Client: The target is the PRD domain of the transcription antiterminator LacT from Lacticaseibacillus casei: NIPIDVVTTTYEIIDVAQKQYRLKVLDYIYITLSDHIYEAYKRYQAGTYQETMVPDFHIQYPAEYAVAKQALQIIATNLGVQFPQSEIKNLALHFINASGEDDGE

The starting nanobody, numbered sequentially along its chain, is: EVQLLESGGGEVQPGGSLRLSCAASGFTFSDYNMSWYRQAPGKQREWVSVIFFNGRTAYAESVKGRFTISRDNAKNTLYLQMSSLRAEDTAVYYCAKWSSYGTLDADYWGQGTLVTVKP

Here is the predicted structure of the unmutated complex.
């Protein structure tokens, strides 16, 4: 069960992606991003947060990274946690992964 | 059980080409992001390329323009077409499956296939 403040934070982030950055995203992002933020929140509060080895895609996917940077601010405001800057990569990856754009195979 | 089996490695001259394959089983291949990593002797394993389940791709700057990642979901197979190979591409190349939950990062690895680019 994901807390309501995490859910509303997730919806706010996705709204920014769609309205400010014009990203088309598939609906499963609501589930995957809220799950990720909640799990990251729990690890952060427990002192067990670990930085990921996820690659940096900001050159190839600048809009998704811009959303992720703003998401970090929204998370800090709404949930009171200051995730490390490396978390931008994880958040951006959720938007890259959930793209509704046809990228051609 | 998740299994990833790489093949296609070998010796090649500088400027040459190789195509690596990774046969996947034990999971619904088409639902997952798939990636190639490599490890040169004495170095840390490094990411090479990813193909997302939605068809997007990304490449490490060192291989961009020379390597092409692709997948055939009907054959449960991931590919890496390597061209314009250089000595610094010599490494064991690993196929990796990324998780679909939590942190989206590699959670299963193959045994690796050796690529040697001879001077």

Consultant: All structures and outcomes here are computed predictions, and none has been tested experimentally.

Client: Is the G102N/T103S variant expected to bind less well than the starting design?

Consultant: Yes, weaker binding is predicted. In the binder's CDR3, the Gly102 backbone hydrogen-bonds to target His36 and His94, whereas Asn102 only rests against His94. Ser103 gives up Thr103's contact with target Thr52, and binder Trp98 loses its packing. Neither substitution can be blamed alone, and the start remains the working design.

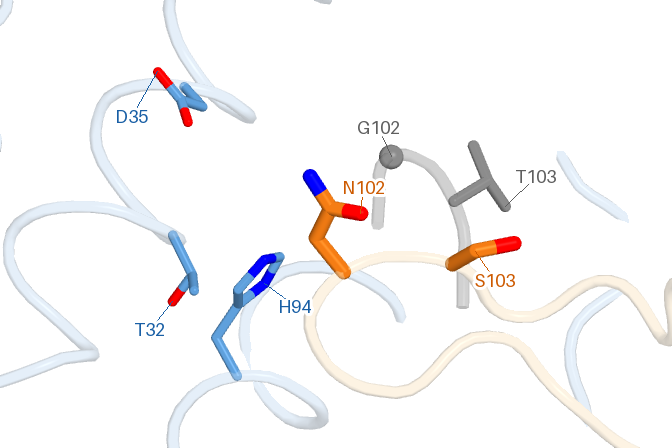
G102N/T103S near target Thr32, Asp35 and His94, with the old binder laid onto the new pose, old side chains gray, new ones orange and target residues blue. Dashes in these pictures mark polar contacts in a single prediction; the text counts only contacts that most of the models share.

Client: Does G102F/L104Y leave the binder's predicted affinity intact?

Consultant: No, predicted affinity actually increases greatly. Phe102 keeps the backbone bond to target His36 and lays its ring against His36, Glu39, Ala40, Arg43 and Tyr49. Tyr104 contacts target Leu93, where Leu104 also reaches His94 and Asn97. The phenyl ring plausibly covers surface that glycine leaves bare, though this variant cannot divide the credit. Both substitutions enter the working design.

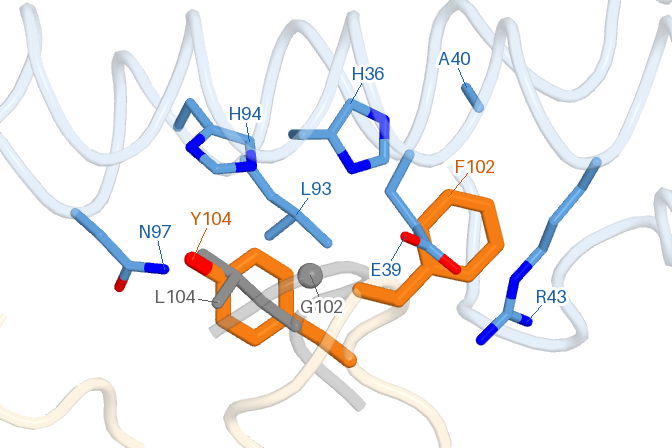
G102F/L104Y with target His36, Glu39, Ala40, Arg43 and Leu93.

Client: Claim: the Y104W/D105L variant and the working design are predicted to bind about equally. True or false?

Consultant: False; the variant is predicted to bind worse. Trp104 reaches beyond target Leu93 to Val54, Asn90, His94 and Asn97. However, binder Asp105 hydrogen-bonds to target Thr52 and the backbone of Met53 and Val54, while Leu105 merely touches Met53. Those lost bonds may outweigh the added packing.

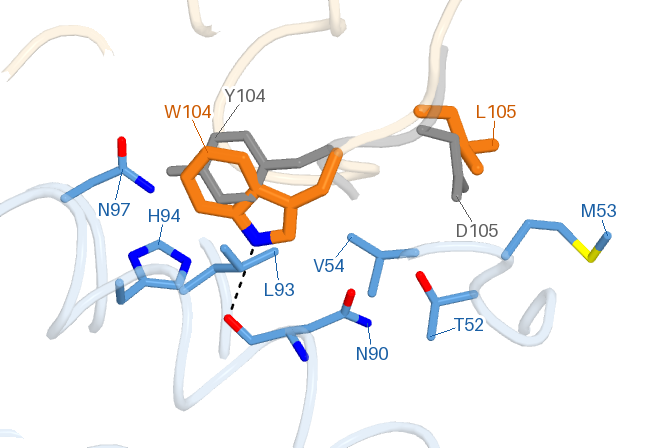
Y104W/D105L with target Thr52, Met53, Val54, Asn90 and Leu93.

Client: Is weaker binding expected from Y101R?

Consultant: Yes, much weaker binding is predicted. Tyr101 in CDR3 hydrogen-bonds to target Glu39. With arginine there, the binder cannot be placed reliably, so there are no new contacts to explain the drop.

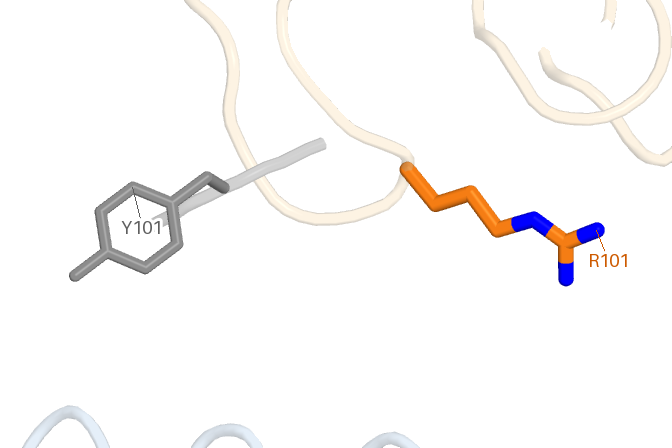
Y101R, with the old binder laid onto the new pose and no target residue close enough to draw.

Client: Does R56F leave the modelled affinity intact?

Consultant: No, predicted affinity drops. Arg56 in CDR2 lies against target Tyr61, Ile96 and Ser99 and forms a salt bridge with Glu64. Phenylalanine still meets Tyr61 and Ser99, but misses Ile96 and has no charge to pair with Glu64, which probably accounts for the loss.

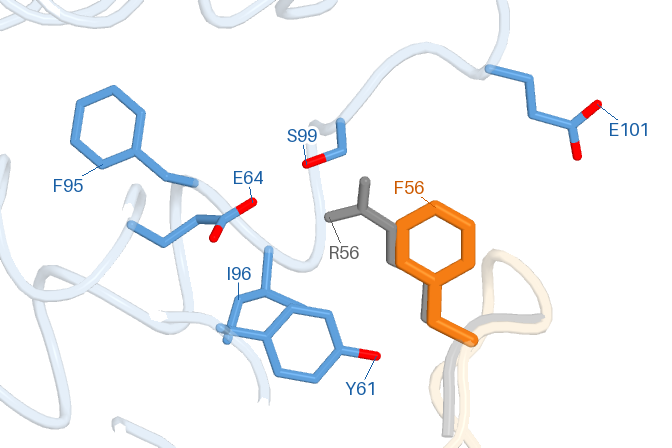
R56F with target Tyr61, Glu64, Ile96 and Ser99.

Client: Claim: F53A is expected to bind about as well as the working design. True or false?

Consultant: True, about equal binding is predicted. Phe53 in CDR2 leans on target Asn97, which alanine only grazes. The ring seems dispensable, although new contacts between binder Asn54 and target Glu105 may compensate. The working design keeps Phe53.

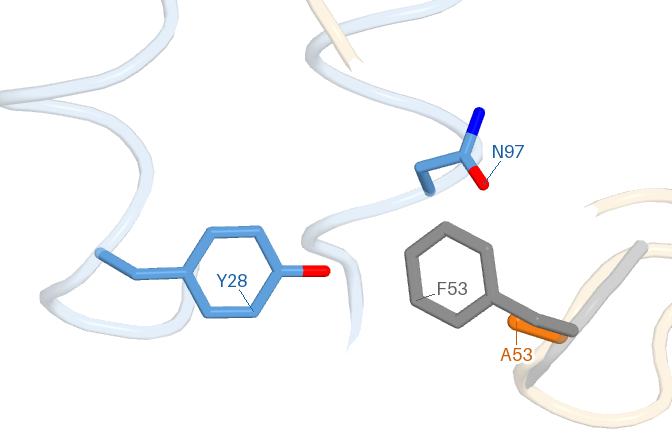
F53A with target Tyr28 and Asn97.

Client: Would the T57I variant be expected to bind less well?

Consultant: Yes, far weaker binding is predicted. The backbone of binder Thr57 hydrogen-bonds to target Gln60 and Tyr61, and Ile57 hardly reaches either. Binder Asn54 also loses its hold on target Asn97. Since Thr57 bonds through its backbone, isoleucine may act indirectly by shifting CDR2.

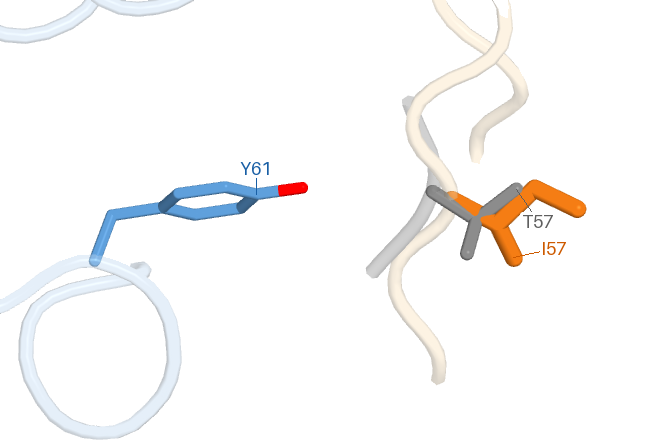
T57I beside target Tyr61.

Client: Does Y101E leave the computed affinity intact?

Consultant: No, predicted affinity actually increases. The binder gives up Tyr101's hydrogen bond to target Glu39, and Glu101 finds no lasting partner, so the contacts do not explain the gain. Glu101 joins the working design.

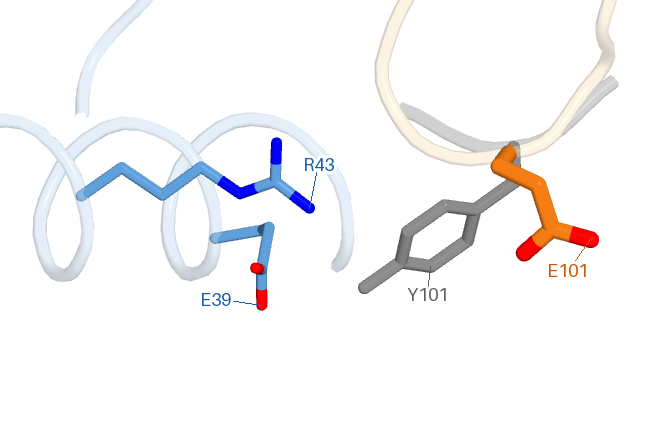
Y101E with target Glu39 and Arg43.

Client: Claim: F29I/S100L/E101R/T103S is expected to bind about as well as the working design. True or false?

Consultant: False, narrowly; it is predicted to bind slightly better. Ile29 in CDR1 and Leu100 in CDR3, like their predecessors, make no stable target contact. Ser103 loses Thr103's contact with target Asn90 but adds a backbone bond to Thr52, while binder Tyr104 gains a hydrogen bond to target His36 as Phe102 loses its own.

Binder Arg101 sits near the like charge of target Arg43. Arginine here fares badly in Y101R, so its effect seems to depend on its neighbours. All four substitutions are carried forward, with no one of them credited.

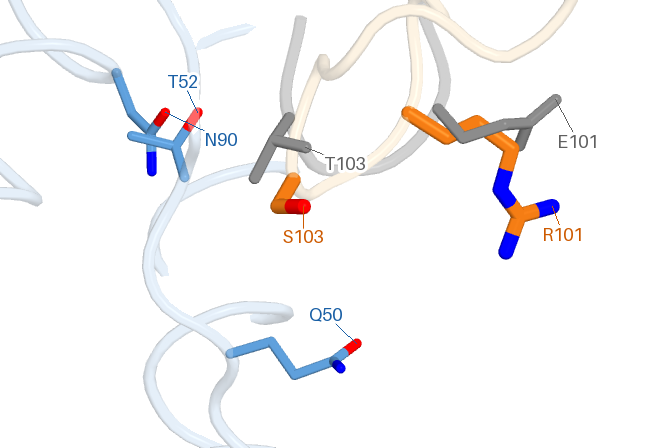
T103S and E101R with target Gln50, Thr52 and Asn90.

Client: Is weaker binding expected from F52T/N54Y?

Consultant: Yes, much weaker binding is predicted. In CDR2, Phe52 nestles among target Phe57, Tyr61, Leu93 and Ile96, and Asn54 hydrogen-bonds to the backbone of target Ile96 and Asn97. The variant has no dependable pose. Threonine may be too small for that hydrophobic patch, tyrosine too bulky for the backbone site, or both.

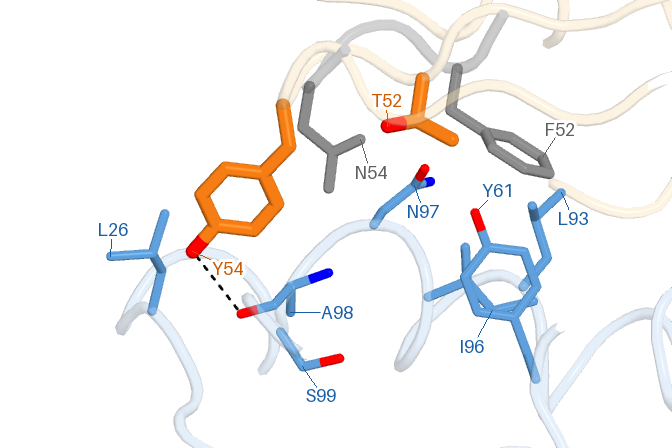
F52T/N54Y with target Tyr61, Leu93, Ile96 and Asn97.

Client: Does F102N/Y104L leave the modelled affinity intact?

Consultant: No, predicted affinity drops sharply. Asn102 offers a backbone bond to target Arg43 in place of Phe102's packing against His36, Arg43 and Tyr49. Leu104 still touches target Asn90 and Leu93 but loses the tyrosine's hydrogen bonds to His36 and His94. Both losses could contribute.

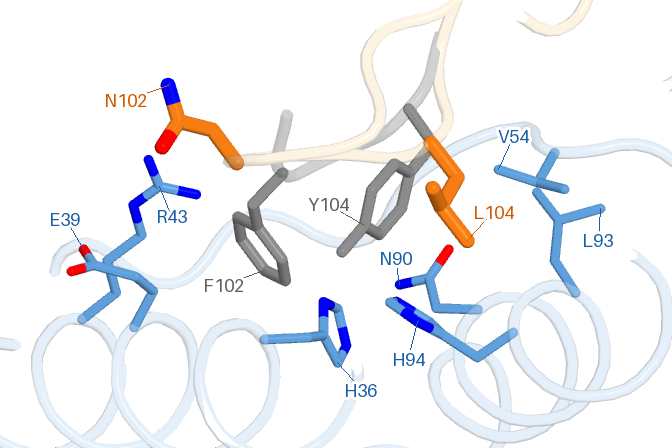
F102N/Y104L with target His36, Arg43, Asn90, Leu93 and His94.

Client: Claim: the N54H variant and the working design are expected to bind about equally. True or false?

Consultant: False; the variant is predicted to bind far worse. Asn54's bonds to the target backbone at Ile96 and Asn97 disappear, and the binder adopts a different pose, with His54 against target Thr32. This single substitution suggests that the compact amide helps fix the binder's orientation.

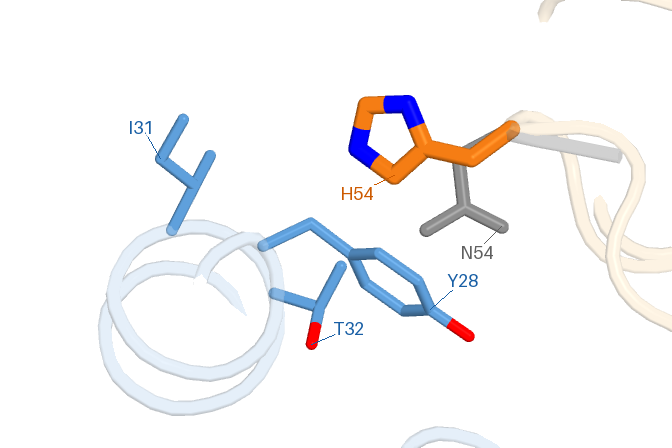
N54H near target Tyr28, Ile31 and Thr32, with the old binder laid onto the new pose.

Client: Would the D105S variant be expected to bind less well?

Consultant: Yes, far weaker binding is predicted. Binder Asp105 hydrogen-bonds along the target loop from Thr52 to Val54, whereas serine just brushes Val54. Binder Phe102 and Trp98 lose some packing too. A carboxylate can accept several hydrogen bonds at once, and the shorter, neutral serine probably cannot anchor CDR3 that way.

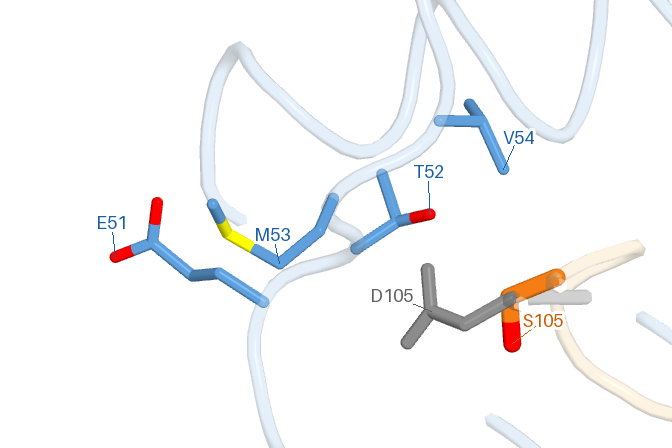
D105S with target Thr52, Met53 and Val54.

Client: Does F52G/W98D leave the computed affinity intact?

Consultant: No, predicted affinity falls steeply. Binder Phe52 and Trp98 both meet target Phe57, with Trp98 also covering Val54 and Pro55. No trustworthy pose emerges for the variant. Removing one ring and swapping the other for a charge likely leaves this hydrophobic surface without a suitable partner.

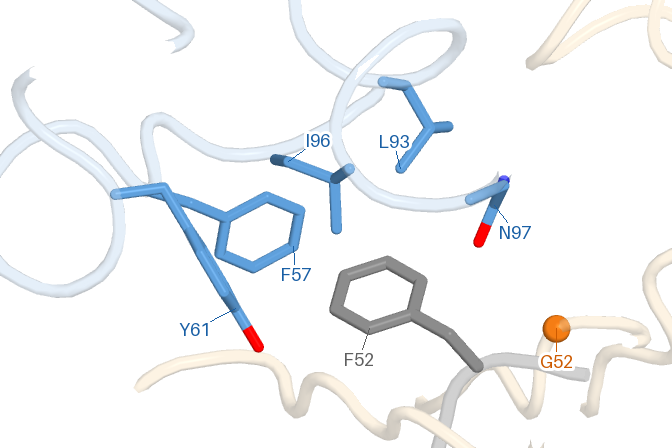
F52G with target Phe57, Tyr61, Leu93 and Ile96.

Client: Claim: F102G/S103P is expected to bind about as well as the working design. True or false?

Consultant: False; worse binding is predicted. Gly102 makes a backbone bond to target Arg43 but has no ring to set against His36, Arg43 and Tyr49. Pro103 loses Ser103's backbone bond to target Thr52, and binder Asp105 lets go of that threonine too. Proline's rigidity and lack of an amide hydrogen may compound the loss of the ring.

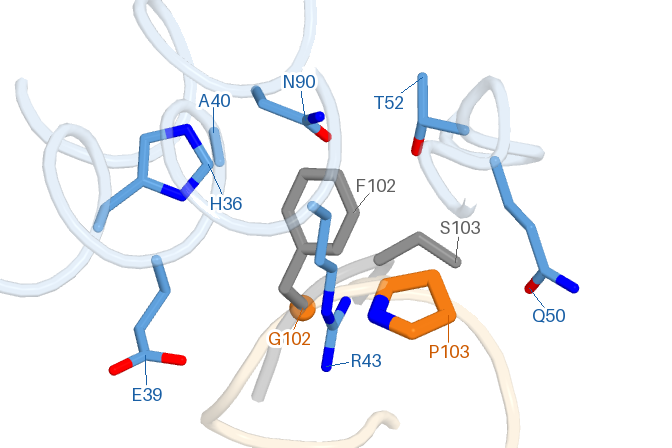
F102G/S103P with target His36, Arg43, Gln50 and Thr52.

Client: Is weaker binding expected from N33F/V50Y/F52N/W98I?

Consultant: Yes, much weaker binding is predicted. Asn33 in CDR1 only skims target Leu93 and Asn97, but binder Val50, Phe52 and Trp98 all press against target Phe57. The variant cannot be positioned with confidence, perhaps because the pocket that receives Phe57 is reshaped on several sides at once.

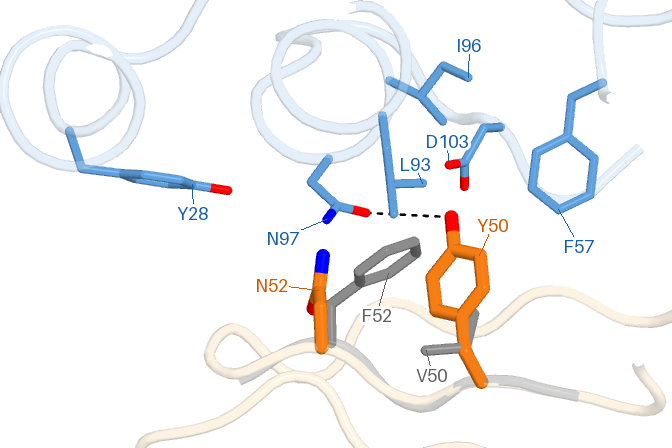
F52N and V50Y near target Phe57, Leu93 and Ile96, with the old binder laid onto the new pose.

Client: Does I29L/F102N/Y104F/A106V leave the modelled affinity intact?

Consultant: No, predicted affinity drops greatly. Binder positions 29 and 106 have no lasting target contact before or after. Asn102 scarcely reaches target His36 and Arg43, which Phe102 covers. Phe104 still packs against the target but lacks the hydroxyl for bonding to His36 and His94. The substitutions at 102 and 104 are the likelier causes, though neither is isolated.

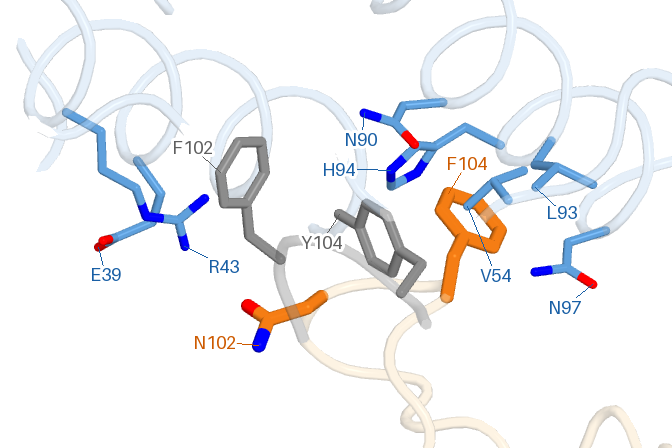
F102N and Y104F with target Arg43, Val54, Asn90, Leu93 and His94.

Client: Claim: the T57I/D105L variant and the working design are expected to bind about equally. True or false?

Consultant: False; the variant is predicted to bind far worse. Ile57 loses Thr57's backbone bond to target Tyr61. Leu105 stays against target Thr52 and Met53 but makes none of the aspartate's hydrogen bonds. T57I is already very costly alone in an earlier working design, so leucine's share is uncertain.

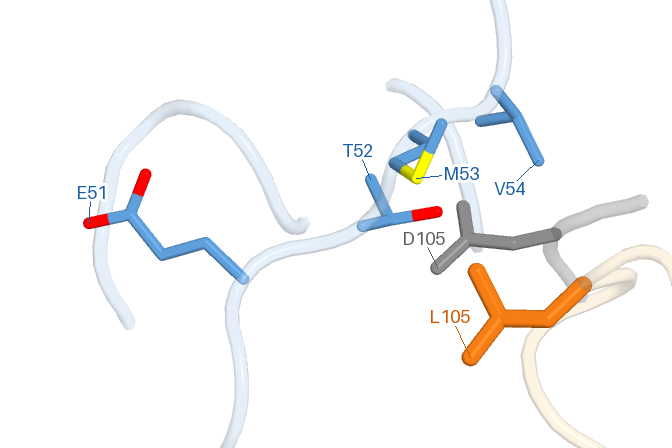
D105L with target Thr52, Met53 and Val54.

Client: Which design comes out best overall?

Consultant: The one carrying F29I/S100L/Y101R/G102F/T103S/L104Y. It is predicted to bind far better than the start, with a confidently modelled interface: EVQLLESGGGEVQPGGSLRLSCAASGFTISDYNMSWYRQAPGKQREWVSVIFFNGRTAYAESVKGRFTISRDNAKNTLYLQMSSLRAEDTAVYYCAKWSLRFSYDADYWGQGTLVTVKP

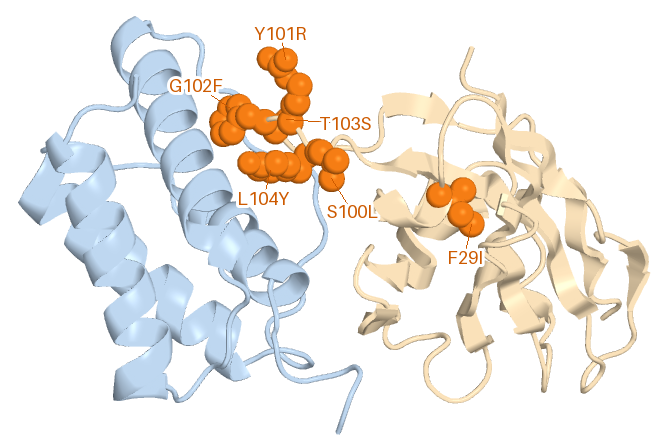
The whole final complex, with the target pale blue, the binder pale orange and side chains that differ from the start as orange spheres.

Client: What does this target want from a binder?

Consultant: The predictions favor a hydrophobic pocket around target Phe57, formed by binder Trp47, Val50, Phe52, Ala58 and Trp98. They also favor an aromatic pair in CDR3, which arrives with the largest gain: Phe102 against target His36, Arg43 and Tyr49, and Tyr104 hydrogen-bonded to target His36 and His94.

Around these, they favor closely fitted polar residues, each supported by a single substitution. Binder Asn54 and Asp105 grip the target backbone, Thr57 bonds through its own backbone to target Tyr61, and Arg56 supplies a positive charge for target Glu64. Binder position 53 tolerates alanine, and 101 follows no simple charge rule.

The predictions argue against stripping the rings from the pocket or the aromatic pair, and against histidine at binder position 54, phenylalanine at 56, isoleucine at 57, or a neutral residue in place of Asp105.